Nanobody design against a bacterial DUF2442 domain-containing protein

The target is a bacterial protein containing a DUF2442 domain. Target sequence: MSFMKRTRMKQARIVSVKPVAESGRLSIGWQDGTEDSVDIRDLLGRLKGLAPLRRAATFRRAKVGQWGWSVVWPGRRDIGAETLWRLAREQAGDIMPTQAFRQWRSTNGLTLDGAAQALGLSRRIVAYYDSGTRMIPKTVWLATMGYDSSRRKRAA

The site is mostly helical, taking in Gln91 to Trp104 with an intervening loop, Lys138 to Asp148, and a charged patch around Arg25, Asp39 and Arg41.

The binder is a 118-residue nanobody. Starting sequence: EVQLVESGGGLVQPGGSLRLSCTASGMISGIVLMGWYRQAPGNQRELAATIFPYGYIRYADSVKGRFTISRDKNTVYLQMNSLKPEDTAVYYCHLRVFGSDGSLASYWGQGTQVTVSS

Backbone model:
């Protein structure tokens, strides 16, 4: 306990992992006793260093990394606990997925600057959401829905 | 309260097709996703397909190319083609919403049986 960061005790610390190679999923037990089944196939397809994990034998060698901050595989391959936590939340619909934000922006014909203006945010922050660099807050998610509602009323 | 009405399950031969539908009714003020999960006997419930607003769609690898999810307002559909015995499961409609109080909530249907057998 004394060596743990307090900001991560609640959310991003892994105590168990079970790989399900047939579906590219990780069954993750968190420190707070909750569990998630996280689909990581998109990560494996996007990140070149993780491509070997597409093989079932390699995928099955997943284990909990040092102090539960990651899931690790042989060959110095890992995925951070906060990344897995975010994916779990996105896949459950608890937070807005990055792809949903991109598609909101595209559907509304908004540039990054246009989206910044629409949401009352800086372009830099919108770029972070659009790239997946930062988790999208609930307030931003609600704002995208509010923006859409305002446009539908004018169009009707 | 929110209610989910599922239909479209049944018995079909391998290679056949079924179309599931699920309609959400009640006090709904912001759908953040709709989807289908499935559970075969002895297994954990697993994703089959989900659809987010604006057309972001996720499929299980095992159904990709054979299943198509779509949504019309509060109704979600799953077109299941080229069905295999491995697709035999209870299929559950899933709805994730912002409630009228602004909280996130999940609702699940009672499930509809899909059986693929000769």
């Amino acid at each position: 306990m004394s060596f743990m960061k307090r900001t991560r005790m609640k959310q991003a610390r892994i105590v168990s992992v079970k790989p399900v190679a047939e579906s590219g999923r990780l069954s993750i037990g968190w420190q707070d006793g909750t569990e998630d089944s996280v689909d990581i196939r998109d990560l494996l397809g996007r990140l070149k260093g993780l491509a070997p994990l597409r093989r079932a034998a390699t995928f099955r060698r997943a284990k909990v990394g040092q102090w539960g901050w990651s899931v690790v595989w042989p060959g110095r391959r890992d995925i951070g606990a906060e990344t897995l936590w975010r994916l779990a939340r996105e896949q459950a619909g608890d937070i807005m997925p990055t792809q949903a934000f991109r598609q909101w922006r595209s559907t509304n014909g908004l540039t990054l600057d246009g989206a910044a203006q629409a949401l009352g945010l800086s372009r830099r922050i919108v770029a972070y959401y659009d790239s997946g660099t930062r988790m999208i807050p609930k307030t931003v998610w609600l704002a995208t829905m509010g923006y859409d509602s305002s446009r539908r009323k004018r169009a009707a | 309260e929110v209610q989910l009405v599922e239909s479209g399950g049944g018995l079909v031969q391998p290679g056949g097709s079924l179309r599931l539908s699920c309609t959400a009714s009640g006090m709904i003020s912001g759908i953040v996703l709709m989807g289908w999960y499935r559970q075969a006997p002895g297994n954990q419930r697993e994703l089959a397909a989900t659809i987010f607003p604006y057309g972001y769609i996720r499929y299980a690898d095992s159904v990709k190319g054979r299943f198509t999810i779509s949504r019309d307002k509060n109704t979600v559909y799953l077109q299941m083609n080229s069905l295999k015995p491995e697709d035999t499961a209870v299929y559950y409609c899933h709805l994730r919403v912002f409630g009228s109080d602004g909280s996130l909530a999940s609702y699940w249907g009672q499930g509809t049986q899909v059986t693929v057998s000769s």

Both chains are numbered sequentially, with no antibody numbering scheme. All structures and outcomes are predictions of the interface, and none is backed by experiment. Each trial mutates the parent sequence, meaning the best design so far, and is compared with it.

Trial 1 mutates tyrosine 56 to arginine in CDR2 and is strongly disfavored by the calculation. The tyrosine lies against the target's Pro97, Gln99 and Ala100, with a backbone hydrogen bond to Gln103. The variant has no reliable binding pose, perhaps because a flexible, charged side chain covers this surface less well than a flat ring.

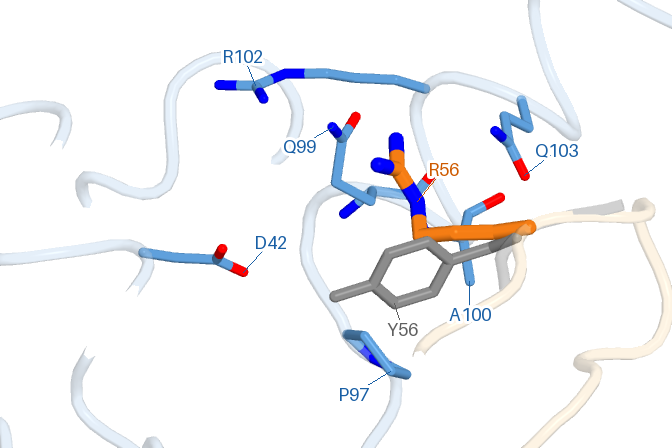
Tyrosine 56 (gray) to arginine (orange), overlaid on the parent's pose, with target residues including Pro97, Gln99 and Ala100 in blue. These views use one predicted model apiece and draw its polar contacts as dashes; a bond that most other predictions lack is treated as absent in the text.

In trial 2, phenylalanine 98 to valine in CDR3 is computed to be very unfavorable. The ring rests among the target's Lys138, Trp141, Leu142 and Met145. Valine is probably too short to fill this largely hydrophobic patch, and the complex becomes uncertain.

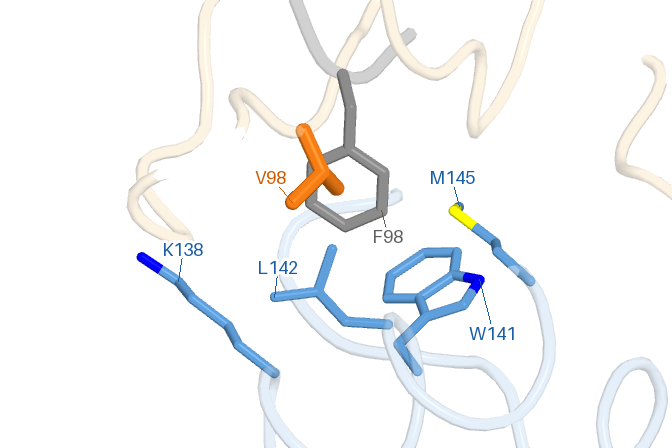
Phenylalanine 98 to valine, with the target's Lys138, Trp141, Leu142 and Met145.

Trial 3 combines tyrosine 54 to serine in CDR2 with phenylalanine 98 to isoleucine and leucine 104 to isoleucine in CDR3. The calculation strongly disfavors it. In the parent, Tyr54 meets the target's Gln103, Trp104 and Thr107 and hydrogen-bonds to Asp148, while Leu104 touches Asp94. Losing both aromatic rings could explain why no clear pose emerges, but the mutations cannot be judged separately.

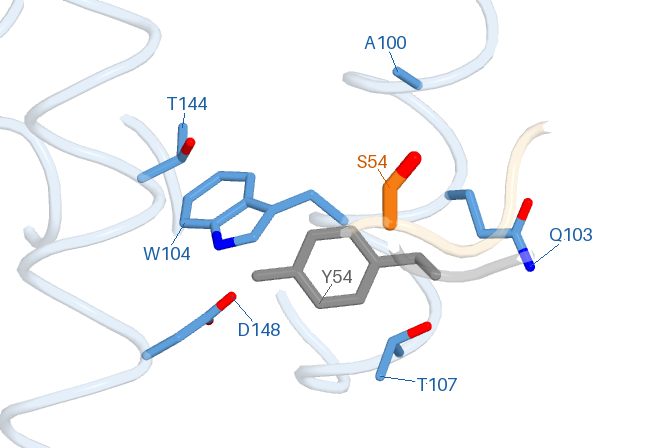
Tyrosine 54 to serine, near the target's Gln103, Trp104, Thr107 and Asp148.

Trial 4 changes phenylalanine 52 to serine and arginine 58 to isoleucine in CDR2, plus serine 103 to threonine in CDR3, and is computed to be highly unfavorable. Phe52 covers the target's Pro97, Arg58 forms salt bridges with Asp39 and Asp42, and Ser103 only grazes Lys138. The variant cannot be placed reliably, and any of the mutations may contribute.

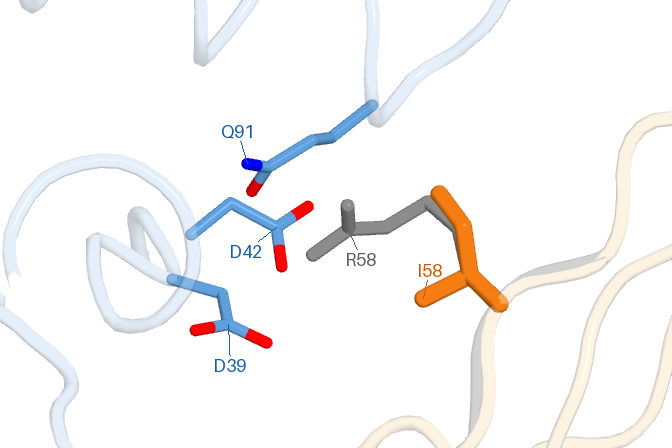
Arginine 58 to isoleucine, overlaid on the parent's pose beside the target's Asp39, Asp42 and Gln91.

Tyrosine 56 to valine, arginine 58 to leucine and, in CDR3, arginine 96 to tyrosine make up trial 5, which is heavily disfavored. Arg96 forms a salt bridge with the target's Asp94 and a hydrogen bond to the Ala92 backbone. Tyrosine cannot supply that charge, but the ring at 56 and the charge at 58 also go, so the uncertain pose has several possible causes.

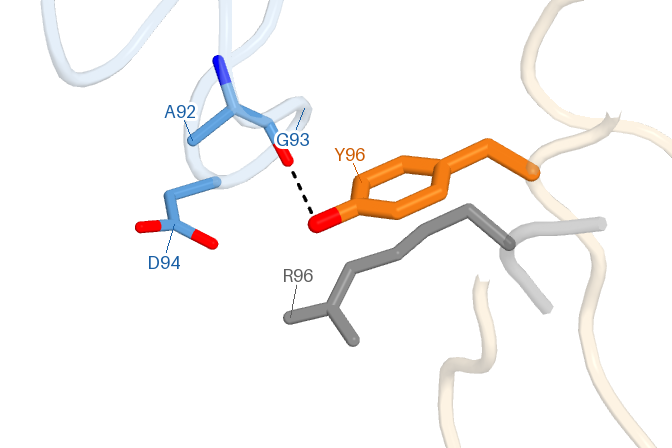
Arginine 96 to tyrosine, with the target's Ala92, Gly93 and Asp94.

Trial 6, leucine 104 to histidine, is computed to be about neutral. Histidine keeps the contact with the target's Asp94 and adds a hydrogen bond to the Gly93 backbone. Among other shifts, the binder's Tyr54 gains a hydrogen bond to Thr144 but loses packing against Asp148. The position seems to tolerate a polar ring, and the parent sequence stays.

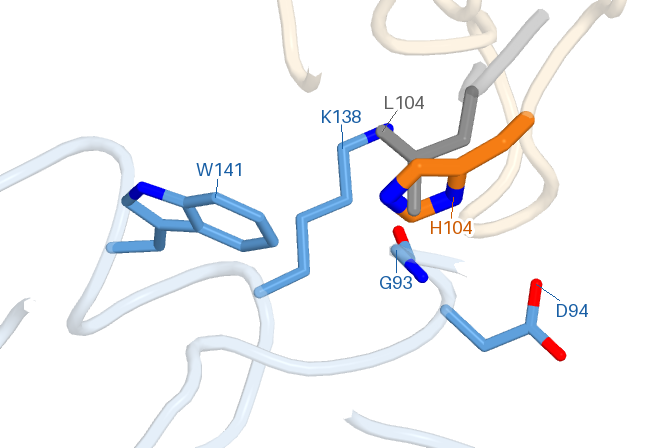
Leucine 104 to histidine, near the target's Gly93, Asp94, Lys138 and Trp141.

In trial 7, isoleucine 31 to methionine in CDR1 is neither favored nor disfavored. Both side chains merely brush the target's Met145, which probably leaves little to gain or lose. The mutation is not kept.

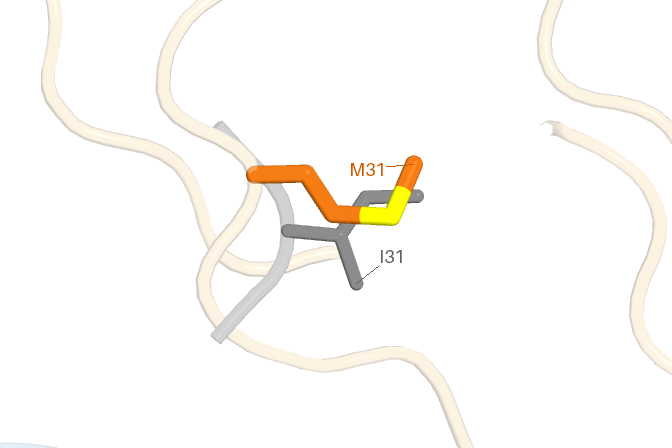
Isoleucine 31 to methionine, with no target residue near enough to draw.

Trial 8 joins phenylalanine 52 to threonine, valine 97 to phenylalanine and serine 103 to threonine, and is strongly disfavored by the calculation. Val97, in CDR3, has no lasting target contact, so a ring there might disturb the binder itself. Losing the Phe52 contact with the target's Pro97 could equally explain the unresolved pose.

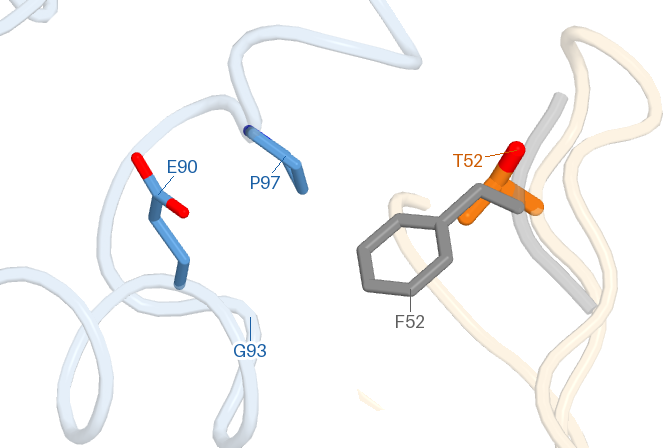
Phenylalanine 52 to threonine, overlaid on the parent's pose near the target's Glu90, Gly93 and Pro97.

Tyrosine 54 to leucine, in trial 9, is computed to be very unfavorable. Leucine offers neither a ring to set against the target's Gln103 and Trp104 nor a hydroxyl for Asp148, and no dependable pose remains. Hydrophobicity alone appears insufficient here.

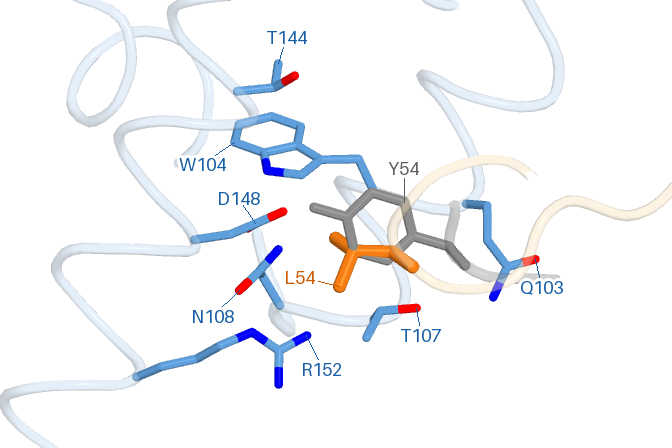
Tyrosine 54 to leucine, among the target's Gln103, Trp104, Thr107, Thr144 and Asp148.

Trial 10 mutates isoleucine 31 to glycine, glycine 55 to asparagine in CDR2 and arginine 96 to leucine. It is heavily disfavored. Ile31 and Gly55 hardly reach the target, whereas Arg96 pairs with Asp94. Losing that salt bridge may be why the complex becomes uncertain, though exchanging glycines could also reshape the loops.

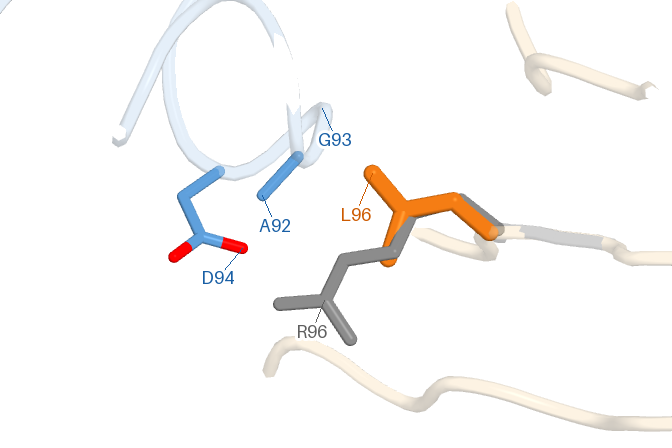
Arginine 96 to leucine, overlaid on the parent's pose beside the target's Ala92, Gly93 and Asp94.

Trial 11 changes proline 53 to serine and tyrosine 59 to glutamate in CDR2, along with leucine 104 to isoleucine, and is strongly favored by the calculation. Where proline made no steady contact, serine hydrogen-bonds to the target's Trp141. Glu59 retains the backbone hydrogen bond to Arg41, whose charge may suit it, and Ile104 reaches Lys138 as well as Asp94. The binder's Phe52 gains contact with Gln91 and Trp141, and Val32 with Gly93, while Tyr54 loses packing against Asp148. No single mutation can be credited, and all three enter the parent sequence.

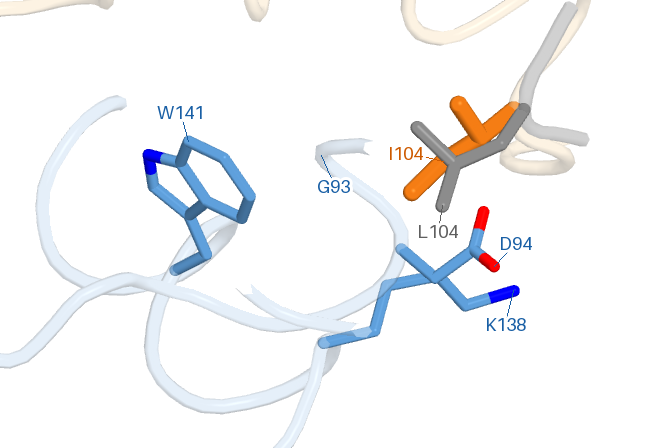
Leucine 104 to isoleucine, with the target's Gly93, Asp94, Lys138 and Trp141.

In trial 12, glycine 30 to arginine in CDR1 is computed to be favorable. Glycine only skims the target's Met145, while arginine lies against both Leu142 and Met145. It forms no salt bridge, so the gain probably comes from its long side chain covering hydrophobic surface. Arg30 is carried forward.

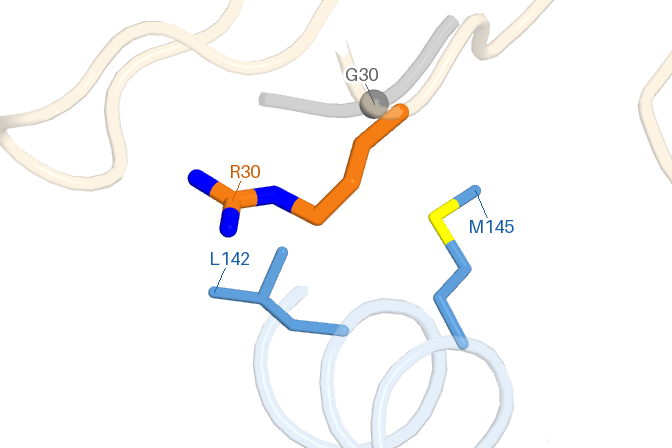
Glycine 30 to arginine, beside the target's Leu142 and Met145.

Glycine 55 to threonine, in trial 13, is strongly disfavored. Glycine sits lightly by the target's Gln103, and threonine makes a contact with Thr107. However, the binder's Phe52 trades Gln91 and Trp141 for Gly93, and Ser53 loses its hydrogen bond to Trp141. A side chain here seems to displace CDR2.

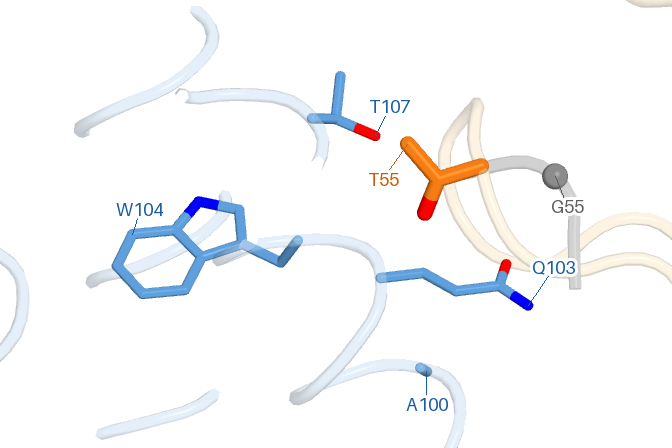
Glycine 55 to threonine, near the target's Ala100, Gln103, Trp104 and Thr107.

Trial 14, valine 32 to glutamate in CDR1, is computed to be highly unfavorable. Valine nestles against the target's Gly93 and Trp141. Burying a carboxylate there, near the target's Asp94, is likely to be costly, and the variant has no trustworthy pose.

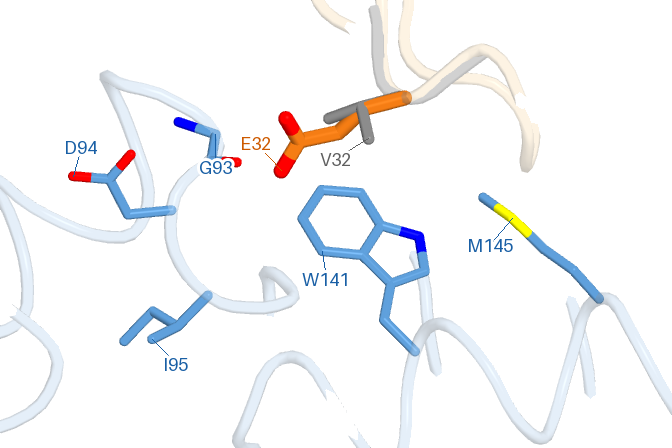
Valine 32 to glutamate, overlaid on the parent's pose near the target's Gly93, Asp94, Trp141 and Met145.

Trial 15 combines glycine 55 to leucine, arginine 58 to tyrosine and serine 103 to glycine, and the calculation strongly disfavors it. In this parent, Arg58 pairs with the target's Asp39 but also lies near the positive Arg25. The variant's pose is undetermined. Trial 13 makes the loss of Gly55 a plausible cause, without clearing the other mutations.

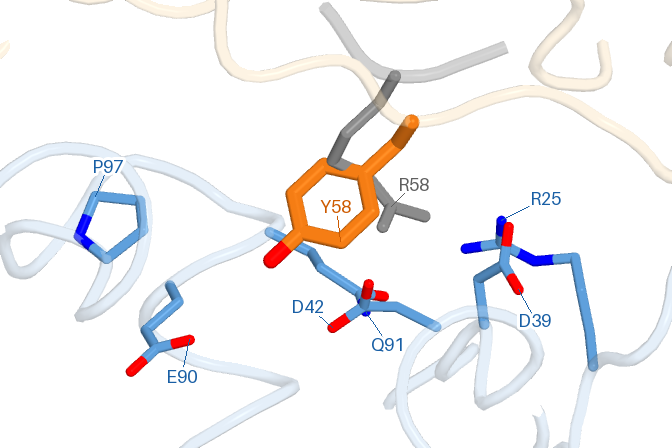
Arginine 58 to tyrosine, with the target's Arg25, Asp39, Asp42 and Gln91.

In trial 16, arginine 30 to leucine is computed to be unfavorable. Leucine keeps the target's Met145 but not Leu142, and the binder's Tyr54 loses contact with Ala100. Together with the glycine comparison, this suggests that reach matters more here than hydrophobicity.

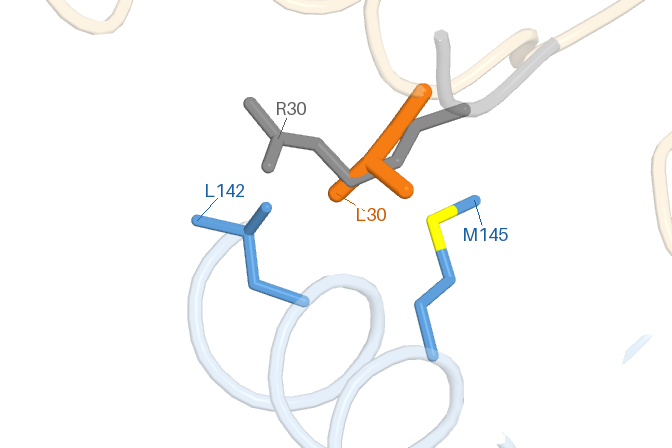
Arginine 30 to leucine, beside the target's Leu142 and Met145.

Trial 17, arginine 58 to leucine, is favored by the calculation and is kept. Leucine gives up the salt bridge but lies against the target's Asp39 and Gln91, and relief of repulsion from Arg25 may outweigh the loss. The result in trial 5 therefore probably reflects its other mutations or its different parent.

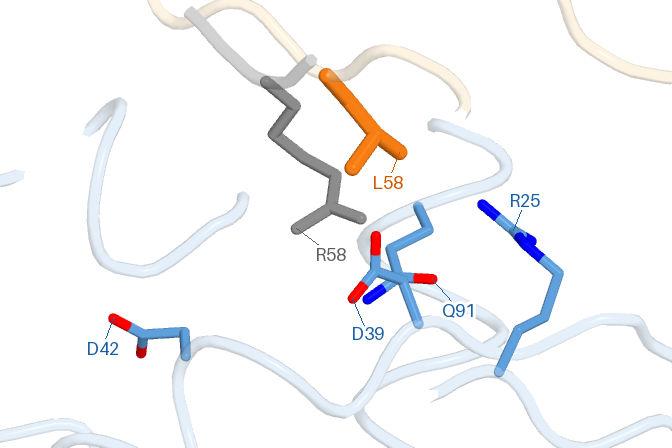
Arginine 58 to leucine, with the target's Arg25, Asp39, Asp42 and Gln91.

The best design overall comes from trial 17 and carries Arg30, Ser53, Leu58, Glu59 and Ile104. It is strongly favored over the start, and its interface is predicted with confidence. Final sequence: EVQLVESGGGLVQPGGSLRLSCTASGMISRIVLMGWYRQAPGNQRELAATIFSYGYILEADSVKGRFTISRDKNTVYLQMNSLKPEDTAVYYCHLRVFGSDGSIASYWGQGTQVTVSS

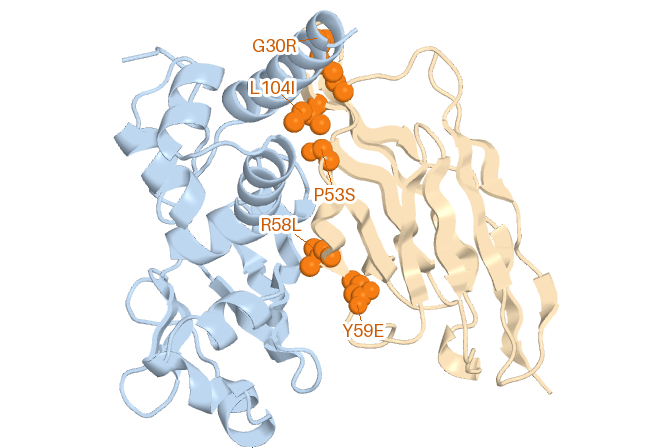
The final complex, with the target pale blue, the binder pale orange and the mutated side chains as orange spheres.

Against this target, the predictions favor aromatic rings at three binder positions: Tyr54 by the target's Trp104 and Thr144, Tyr56 over Pro97 and Ala100, and Phe98 on the patch around Trp141, Leu142 and Met145. They also favor a small nonpolar residue at 32, a long side chain at 30 that reaches Leu142, glycine at 55, and leucine over arginine at 58. Ser53, Glu59 and Ile104 are favored as a set. Phe52 and Arg96, which pairs with the target's Asp94, look worth keeping, though neither is tested alone.

The changes to avoid, by these predictions, are replacing the rings with nonaromatic side chains, putting a negative charge at 32 and adding bulk at 55. A salt bridge is not automatically worth preserving when a like charge sits beside it.